Side-chain replacements in a nanobody against a NIPSNAP domain-containing protein

The starting nanobody covers a mostly helical surface of its target, a NIPSNAP domain-containing protein from Actinomycetes. Small nonpolar side chains lie among charged and polar ones there, with β-strands alongside. All structures and binding effects described here come from computation rather than measurement.

Target sequence: MLAELRTYTLTADGREPMLRQFEEVSRPIFADIGIVVHGPWLRSLKKGEVFVYVAEFDSPDDRDAKWAAFREHPDWVQAQAREAASGSPGPIAAMETVELSR

Starting nanobody: EVQLVESGGRLVRTGGSLRLSCAASGDINDRYTIGWFRQAPGKEREVVAEITLGSGRTWHADFVKGRFTISRDNAKNTVYLQMNSLKPEDTAVYYCAAILSDGPVLSSVHWGQGTQVTVSS

This is the structural model for those sequences.
């Protein structure tokens, strides 16, 4: 079993857009592909809010296949294109992914 | 890094056809999506069609369904928009853009400079 701790530093106004995107776009796609996700959680830091969730996978190959499927998912692709067309800077300033295993 | 150059825009009559080209160069790879967008005077930019460089999956907006087709030539690193049955409301500047679909982080968008399509009655 393999997990990824995914940490996103949000922009100043990023909390609501990020929660909306996660619950309305990402979570349905996670369910459709079969990515097991825990969270999300928010943490307030001096530098801003941090959005965190954990994704679980059976193996490195399972992870790579499932993230590839996520990147190609029509709902994700269209959400990214609509954001690009709007010219909005989006809710995420930075991210970090850390691999976890037992 | 990634550069995009559109071509093919011109004046055409209602009912006519055009093919737009988007030549991509630089560090483009299979994690990108190439999209065609358009913006008419006084209107917001809107998504017309997309193709993923990983699987080649395509999507077309409802307002162009059956009339426009996005495709690509992997050997030339070029994405096309075939535009048939053109209408005056299709008059716009057409842009291609490369969107990094691997984006675990920031939306990264690389825009071309645009090509003018004008459809006369």
């Amino acid at each position: 079993m393999l997990a990824e701790l995914r940490t996103y530093t949000l922009t100043a106004d990023g909390r609501e857009p990020m929660l909306r995107q996660f619950e309305e776009v990402s979570r349905p796609i996670f369910a459709d592909i079969g990515i097991v996700v825990h969270g999300p959680w928010l943490r307030s830091l001096k530098k801003g809010e941090v959005f965190v969730y954990v994704a679980e996978f059976d193996s490195p190959d399972d992870r790579d296949a499932k993230w590839a499927a996520f990147r190609e998912h029509p709902d994700w692709v269209q959400a990214q294109a609509r954001e690009a067309a709007s010219g909005s800077p989006g809710p995420i300033a930075a991210m970090e992914t850390v691999e976890l295993s037992r | 890094e990634v550069q995009l150059v559109e071509s093919g825009g011109r004046l055409v009559r209602t009912g006519g056809s055009l093919r737009l080209s988007c030549a991509a160069s630089g560090d483009i790879n299979d994690r990108y999506t190439i999209g065609w967008f358009r913006q008419a005077p006084g209107k917001e930019r809107e998504v017309v069609a997309e193709i993923t460089l990983g699987s080649g999956r395509t999507w077309h907006a409802d307002f162009v369904k059956g009339r426009f087709t996005i495709s690509r030539d992997n050997a030339k690193n070029t994405v096309y928009l075939q535009m048939n049955s053109l209408k005056p409301e299709d008059t716009a500047v057409y842009y291609c853009a490369a969107i990094l679909s691997d984006g675990p982080v920031l939306s990264s968008v690389h825009w071309g400079q645009g090509t003018q399509v004008t459809v006369s009655s």

Numbering runs sequentially along each chain and follows no antibody scheme. Residues belong to the nanobody unless assigned to the target. Each mutant is made from, and compared with, the parent, meaning the best design so far.

The first mutant is S55N/S101D. S55 in CDR2 hydrogen-bonds to target E72, and S101 in CDR3 grazes target R71 and W76. The modelled interface deteriorates sharply, and no reliable pose emerges. An acid near target E72 may be repelled, although the two replacements cannot be judged separately.

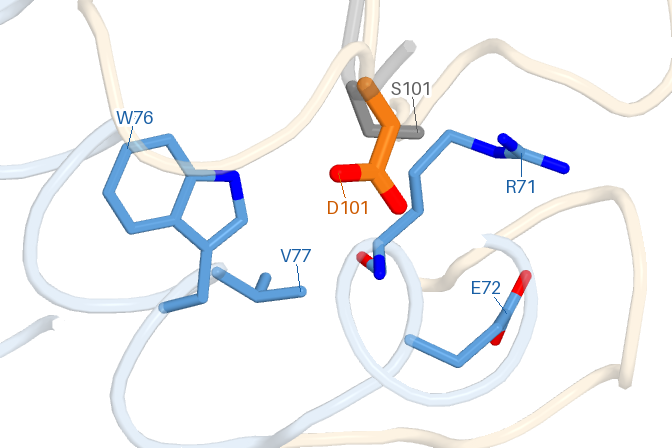
S101D is overlaid on the parent pose near target R71, E72 and W76, with the old side chain gray, the new one orange and target residues blue. Here and below, any dashes link polar atoms that lie close in one sampled model; the text counts only contacts that most of the models share.

In R57E/P104V/S107R, the original CDR2 arginine rests on target P74, while in CDR3, P104 skims target R6 and Y8 and S107 has no lasting partner. This mutant is far less likely to bind, by the model. Its placement is uncertain, so contacts cannot explain the loss.

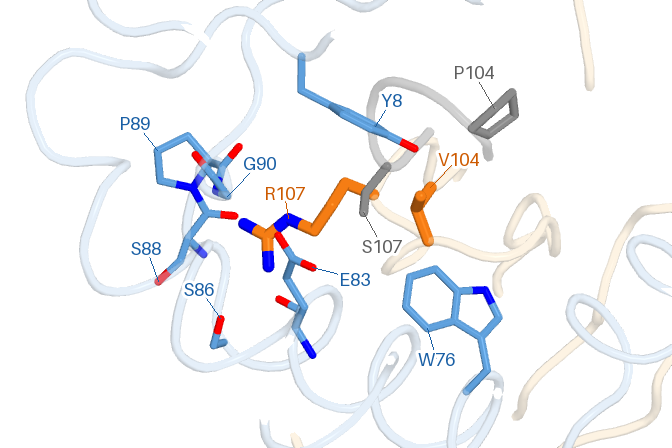
P104V and S107R are overlaid on the parent pose beside target Y8, W76, E83 and P89.

T33Y/S55N/L106W alters a CDR1 threonine that brushes target V77, the serine bonded to target E72 and an unengaged CDR3 leucine. The combination is computed to be unfavorable. Y33 lies against target V77 and Q80, N55 keeps the hydrogen bond, and W106 meets target P89 and G90, but E50 leaves target A81. The aromatic rings may add surface contact at the expense of overall fit.

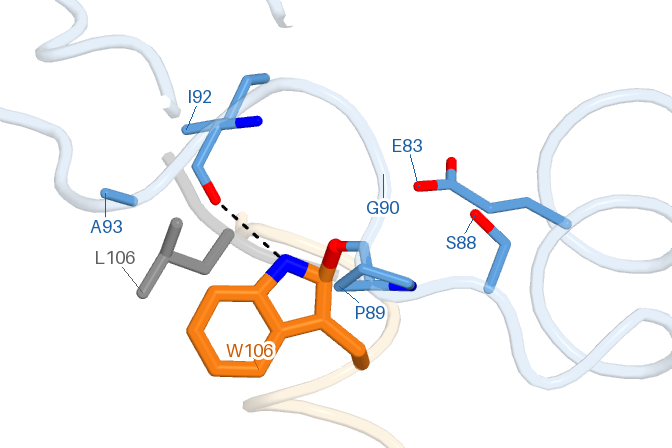
L106W is shown with target E83, P89, G90 and I92.

D30K/V109Y reverses a CDR1 charge at the fringe of target E72 and enlarges a CDR3 valine seated on target A84. The pair is predicted to destabilize the complex severely. No dependable pose results, possibly because tyrosine is too large to lie so close to the helix.

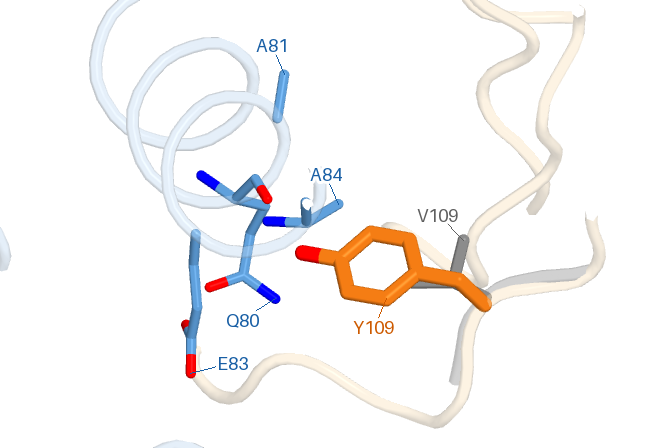
V109Y is superimposed on the parent pose near target Q80, A81, E83 and A84.

R31D/P104G/V105Y replaces a CDR1 arginine near the like-charged target R71, the proline near target R6 and Y8, and a CDR3 valine touching target M95. Binding becomes much less likely, by the model, and the nanobody has no well-defined position. Any relief of charge repulsion is apparently insufficient in this combination.

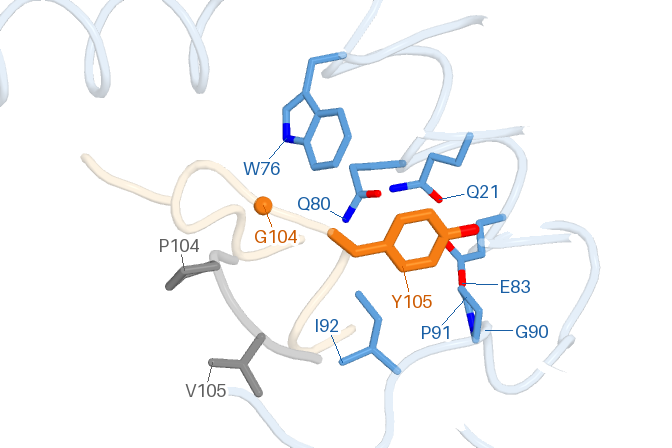
V105Y and P104G are overlaid on the parent pose near target W76, Q80 and I92.

With S101H/P104V/V109M, the changes fall on the serine by target R71 and W76, the same proline, and the valine on target A84. The computed effect is strongly unfavorable. There is no trustworthy structure to interpret, though methionine, like tyrosine, could crowd position 109.

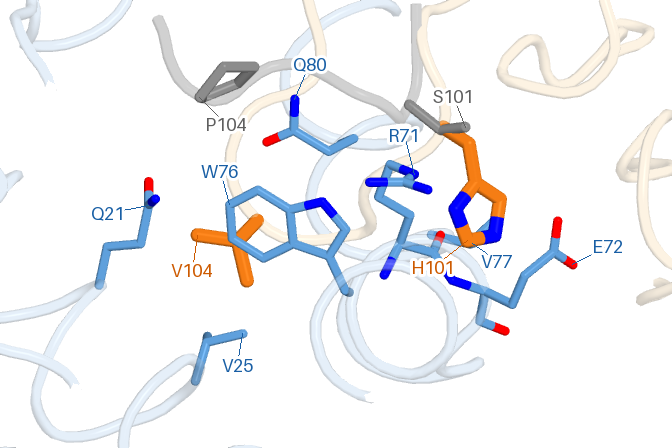
P104V and S101H are superimposed on the parent pose beside target R71, W76 and Q80.

T52R/S101E/D102W removes a CDR2 threonine that hydrogen-bonds to target E72 and touches target V77, along with the lightly engaged S101 and its free neighbor D102. A large destabilization is predicted, with no settled pose. Arginine may be too long for the threonine's place, and position 101 again carries an acid.

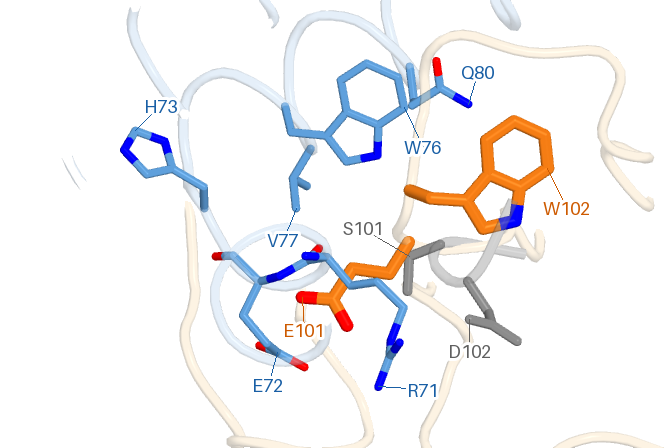
D102W and S101E are overlaid on the parent pose near target R71, E72 and W76.

D102E/P104G/L106P changes CDR3 positions whose only regular contact is the faint one between P104 and target R6 and Y8. The modelled interface improves, and this mutant becomes the parent. The backbones of G103, G104 and S107 hydrogen-bond to target Y53, S26 and Q80, respectively. P106 sits against target M18, Q21 and P91, while E102 just reaches target R6, Y8 and M95. Moving the rigid proline and adding a flexible glycine probably reshapes the loop so that its backbone can engage.

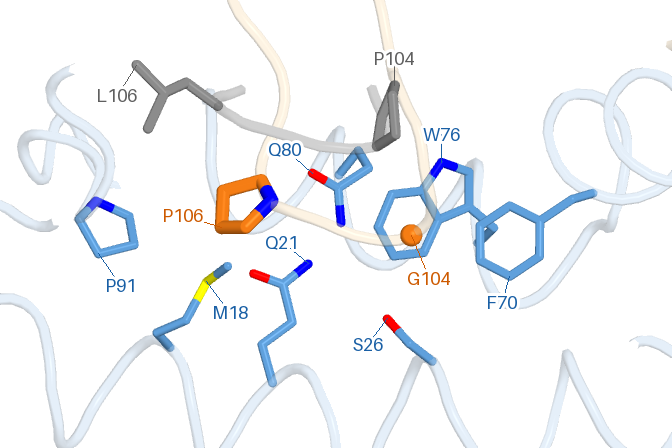
P104G and L106P are shown with target M18, Q21, S26 and P91.

W59A/S101F/G103Q acts on three hydrogen-bonding residues of the new parent: W59 in CDR2 bonds to target Q78, S101 to target W76, and the G103 backbone to target Y53. The set is computed to be highly unfavorable. F101 meets target Q80, and Q103 bonds to target R6 and Y8 while touching target W67 and F70. However, A59 loses contact, the nanobody shifts and T52 no longer bonds to target E72. The CDR3 gains seem unable to offset a weakened CDR2.

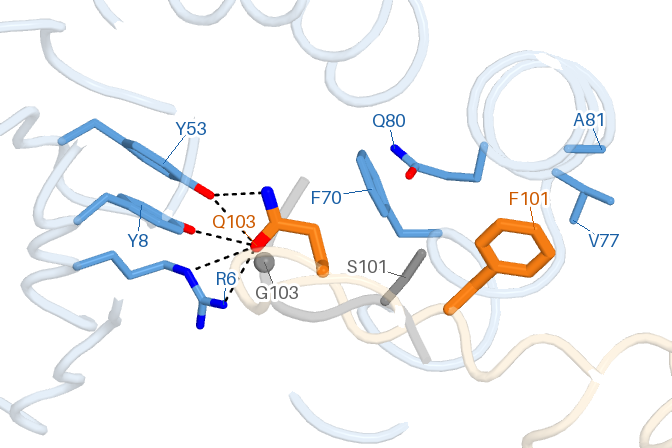
G103Q and S101F appear with target R6, Y8, F70 and Q80.

S55N/E102D/P106Q exchanges the serine bonded to target E72, the glutamate at the edge of the target strands, and the proline on target M18, Q21 and P91. The modelled interface is essentially unchanged in quality, so the parent stays. D102 forms a salt bridge with target R6 and hydrogen bonds with target Y8, Q106 touches target E83, and N55 retains a backbone bond to target E72. These may be balanced by the loss of bonds from W59 to target Q78 and from S107 to target Q80.

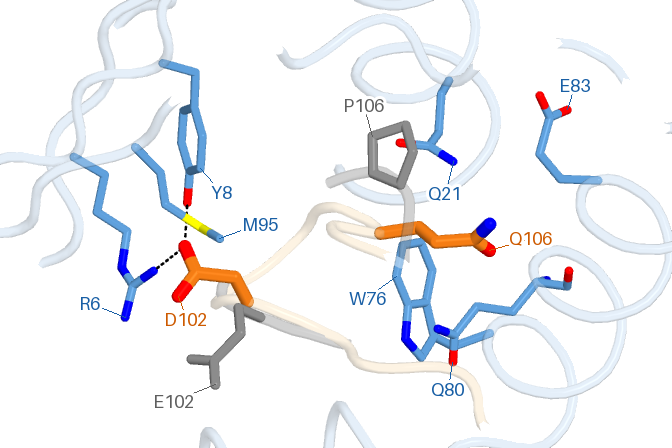
P106Q and E102D appear with target R6, Y8, E83 and M95.

S101V/G103Q/G104I enlarges residues that hydrogen-bond to target W76, Y53 and S26, respectively. The replacements are predicted to stabilize the complex and are carried forward. I104 nestles among target Y8, F30, F70 and W76, with a backbone bond to that tyrosine. V101 lies on target V77 and Q80 and bonds through its backbone to target W76, while Q103 bonds to target R6 and R71. Burying isoleucine in an aromatic pocket plausibly outweighs lost contacts at F37, E50 and W59, though its contribution is not isolated.

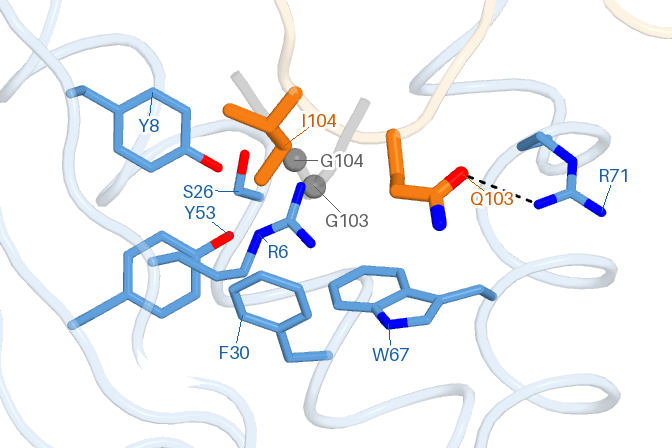
G104I and G103Q are shown with target R6, Y8, F30, W67 and R71.

In T33V/Q103G, the outgoing threonine touches target V77, and the glutamine adds packing against target W67 and F70 to its hydrogen bonds. The mutant is more likely to bind, by the model, and takes over as parent. V33 stays on target V77, whereas G103 only brushes target F70, R71 and W76. Valine may better match its nonpolar partner, or glycine may ease the turn beside I104; the contacts alone do not explain the gain.

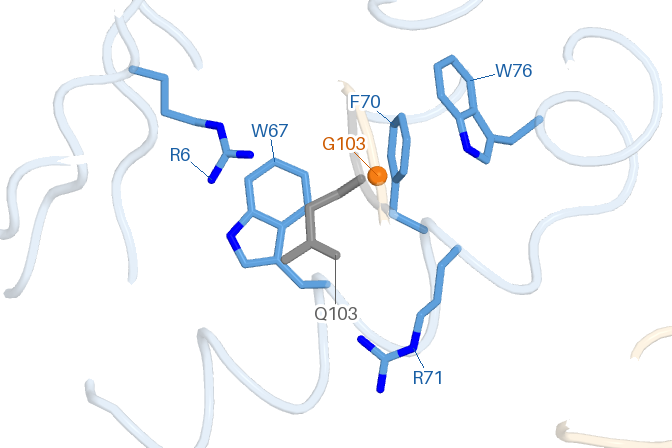
Q103G is shown with target R6, W67, F70, R71 and W76.

Next comes R57Y/I104G/S107N. R57 bonds to the backbone of target E72 and rests on target P74, I104 fills the aromatic pocket, and S107 bonds to target E83 and the backbone of target P89. The modelled interface deteriorates greatly. Y57 keeps only the packing, G104 makes glancing contacts, and N107 bonds to target Q80 instead. Emptying the pocket is a likely cause, even though glycine served in an earlier version of the loop.

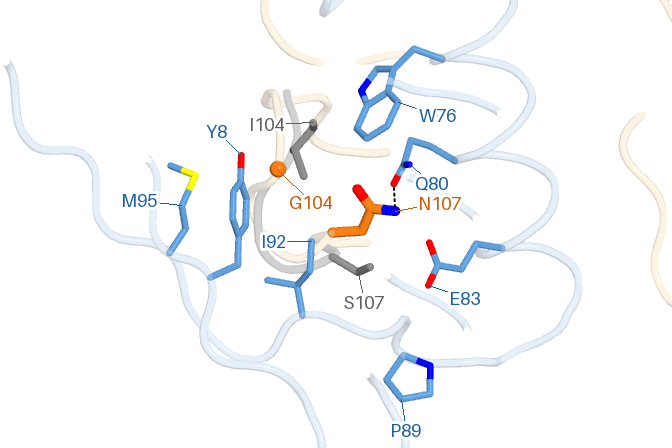
I104G and S107N appear with target Y8, W76, Q80, E83 and P89.

I99V/P106A/S107T trims a CDR3 isoleucine spanning target Q80, A81 and A84, removes the proline now on target I92, A94 and M95, and branches the serine bonded to target E83 and P89. These replacements are predicted to destabilize the complex substantially. In a shifted pose, V99 retains only target Q80, A106 scarcely reaches the target, and T107 moves onto target M95. The loop may depend on precise side-chain shape and on proline's stiffness.

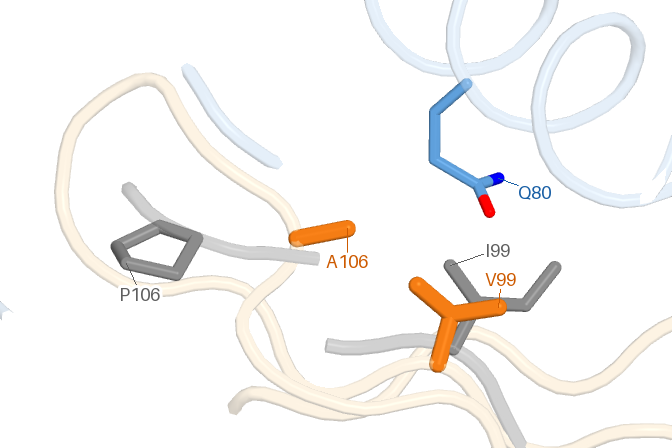
P106A and I99V are shown with target Q80.

I104T/S107N makes the pocket residue smaller and polar, and replaces the serine bonded to target E83 and P89. By the model, the mutant is far less likely to bind. Neither new residue holds a persistent contact. Threonine is probably a poor match for aromatic walls, and asparagine may not reproduce the serine's bonding geometry.

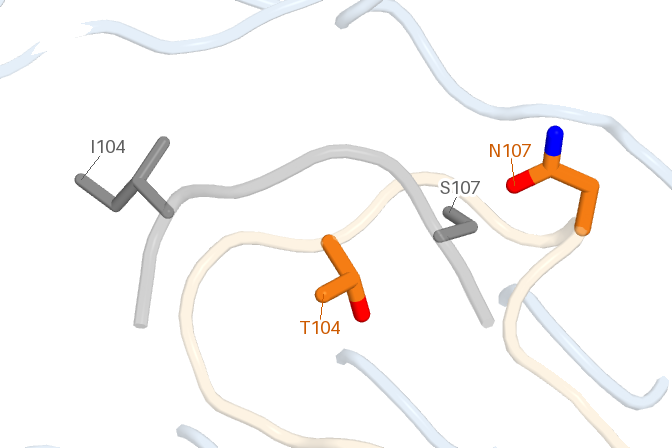
I104T and S107N are shown in close-up.

D30R/V101D/P106I changes the aspartate bordering target E72, the valine on target Q80 and the proline on target I92, A94 and M95. The result is computed to be very unfavorable. D101 hydrogen-bonds to target W76 and Q80, but R30 is unengaged, I106 relocates to target Q80, E83 and A84, and V33 leaves target V77 as the nanobody moves. The new acid or the loss of proline may redirect CDR3.

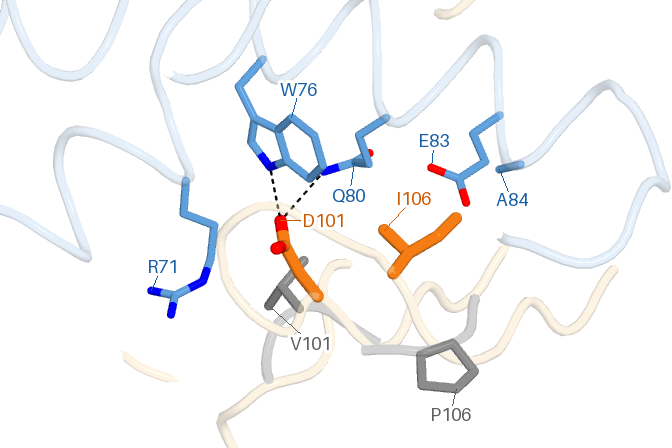
P106I and V101D appear with target R71, W76, Q80, E83 and A84.

V101S/V105Y/S107A replaces the valines on target Q80 and M95 and deletes the hydroxyl bonded to target E83 and P89. A steep deterioration of the modelled interface follows. S101 bonds to target W76 and Y105 spreads over target Y8, I92 and M95, yet A107 has no partner, R57 loses its contacts and I99 leaves target A84. The missing hydroxyl or the added bulk could unseat the nanobody from the helical surface.

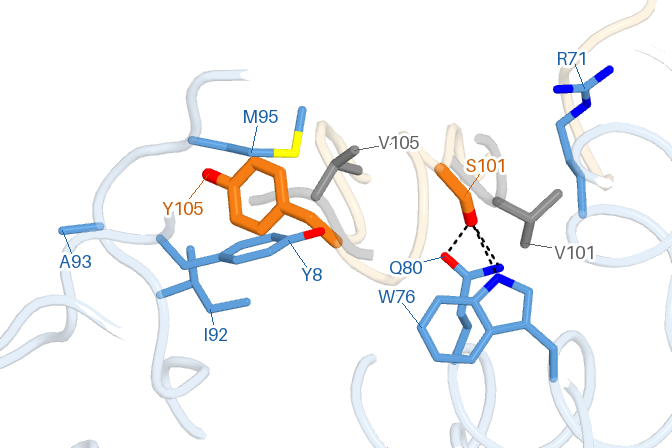
V105Y and V101S appear with target Y8, W76, I92 and M95.

The best design overall is the parent established by T33V/Q103G. It differs from the start by T33V/S101V/D102E/P104I/L106P, has a confidently predicted interface and is far more likely to bind, by the model.

Its sequence: EVQLVESGGRLVRTGGSLRLSCAASGDINDRYVIGWFRQAPGKEREVVAEITLGSGRTWHADFVKGRFTISRDNAKNTVYLQMNSLKPEDTAVYYCAAILVEGIVPSSVHWGQGTQVTVSS

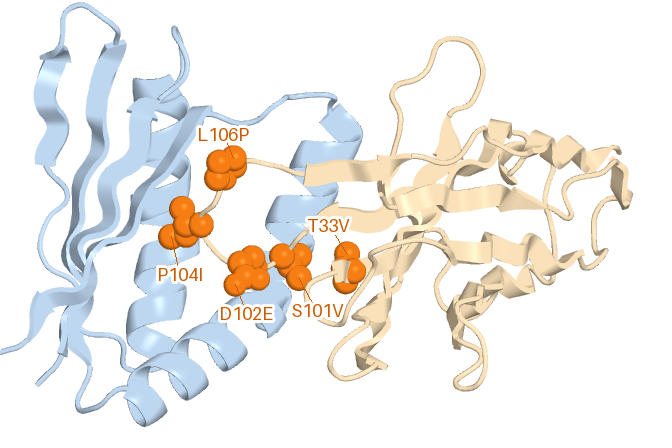
The whole complex is shown with the target pale blue, the nanobody pale orange and side chains that differ from the start as orange spheres.

The predictions favor a CDR3 that places a sizable aliphatic side chain, I104, among target Y8, F30, Y53, F70 and W76. Around it, they favor glycine at 103, compact V105 on target M95, proline at 106 against target I92, A94 and M95, and a small hydroxyl at 107 for target E83 and P89. Along the helical surface, hydrophobic V33, F37, V47, W59, I99, V101, V109 and W111 cover the target from V77 to A85, while polar T52, S55 and R57 hydrogen-bond to target E72.

Because the replacements come in groups, the cautions are inferences. The predictions disfavor acids at 101, tyrosine at 105, larger residues at 109 and, once the pocket is occupied, shrinking I104 or replacing S107. They also weigh against new CDR3 contacts that come at the cost of the CDR2 hold on the target.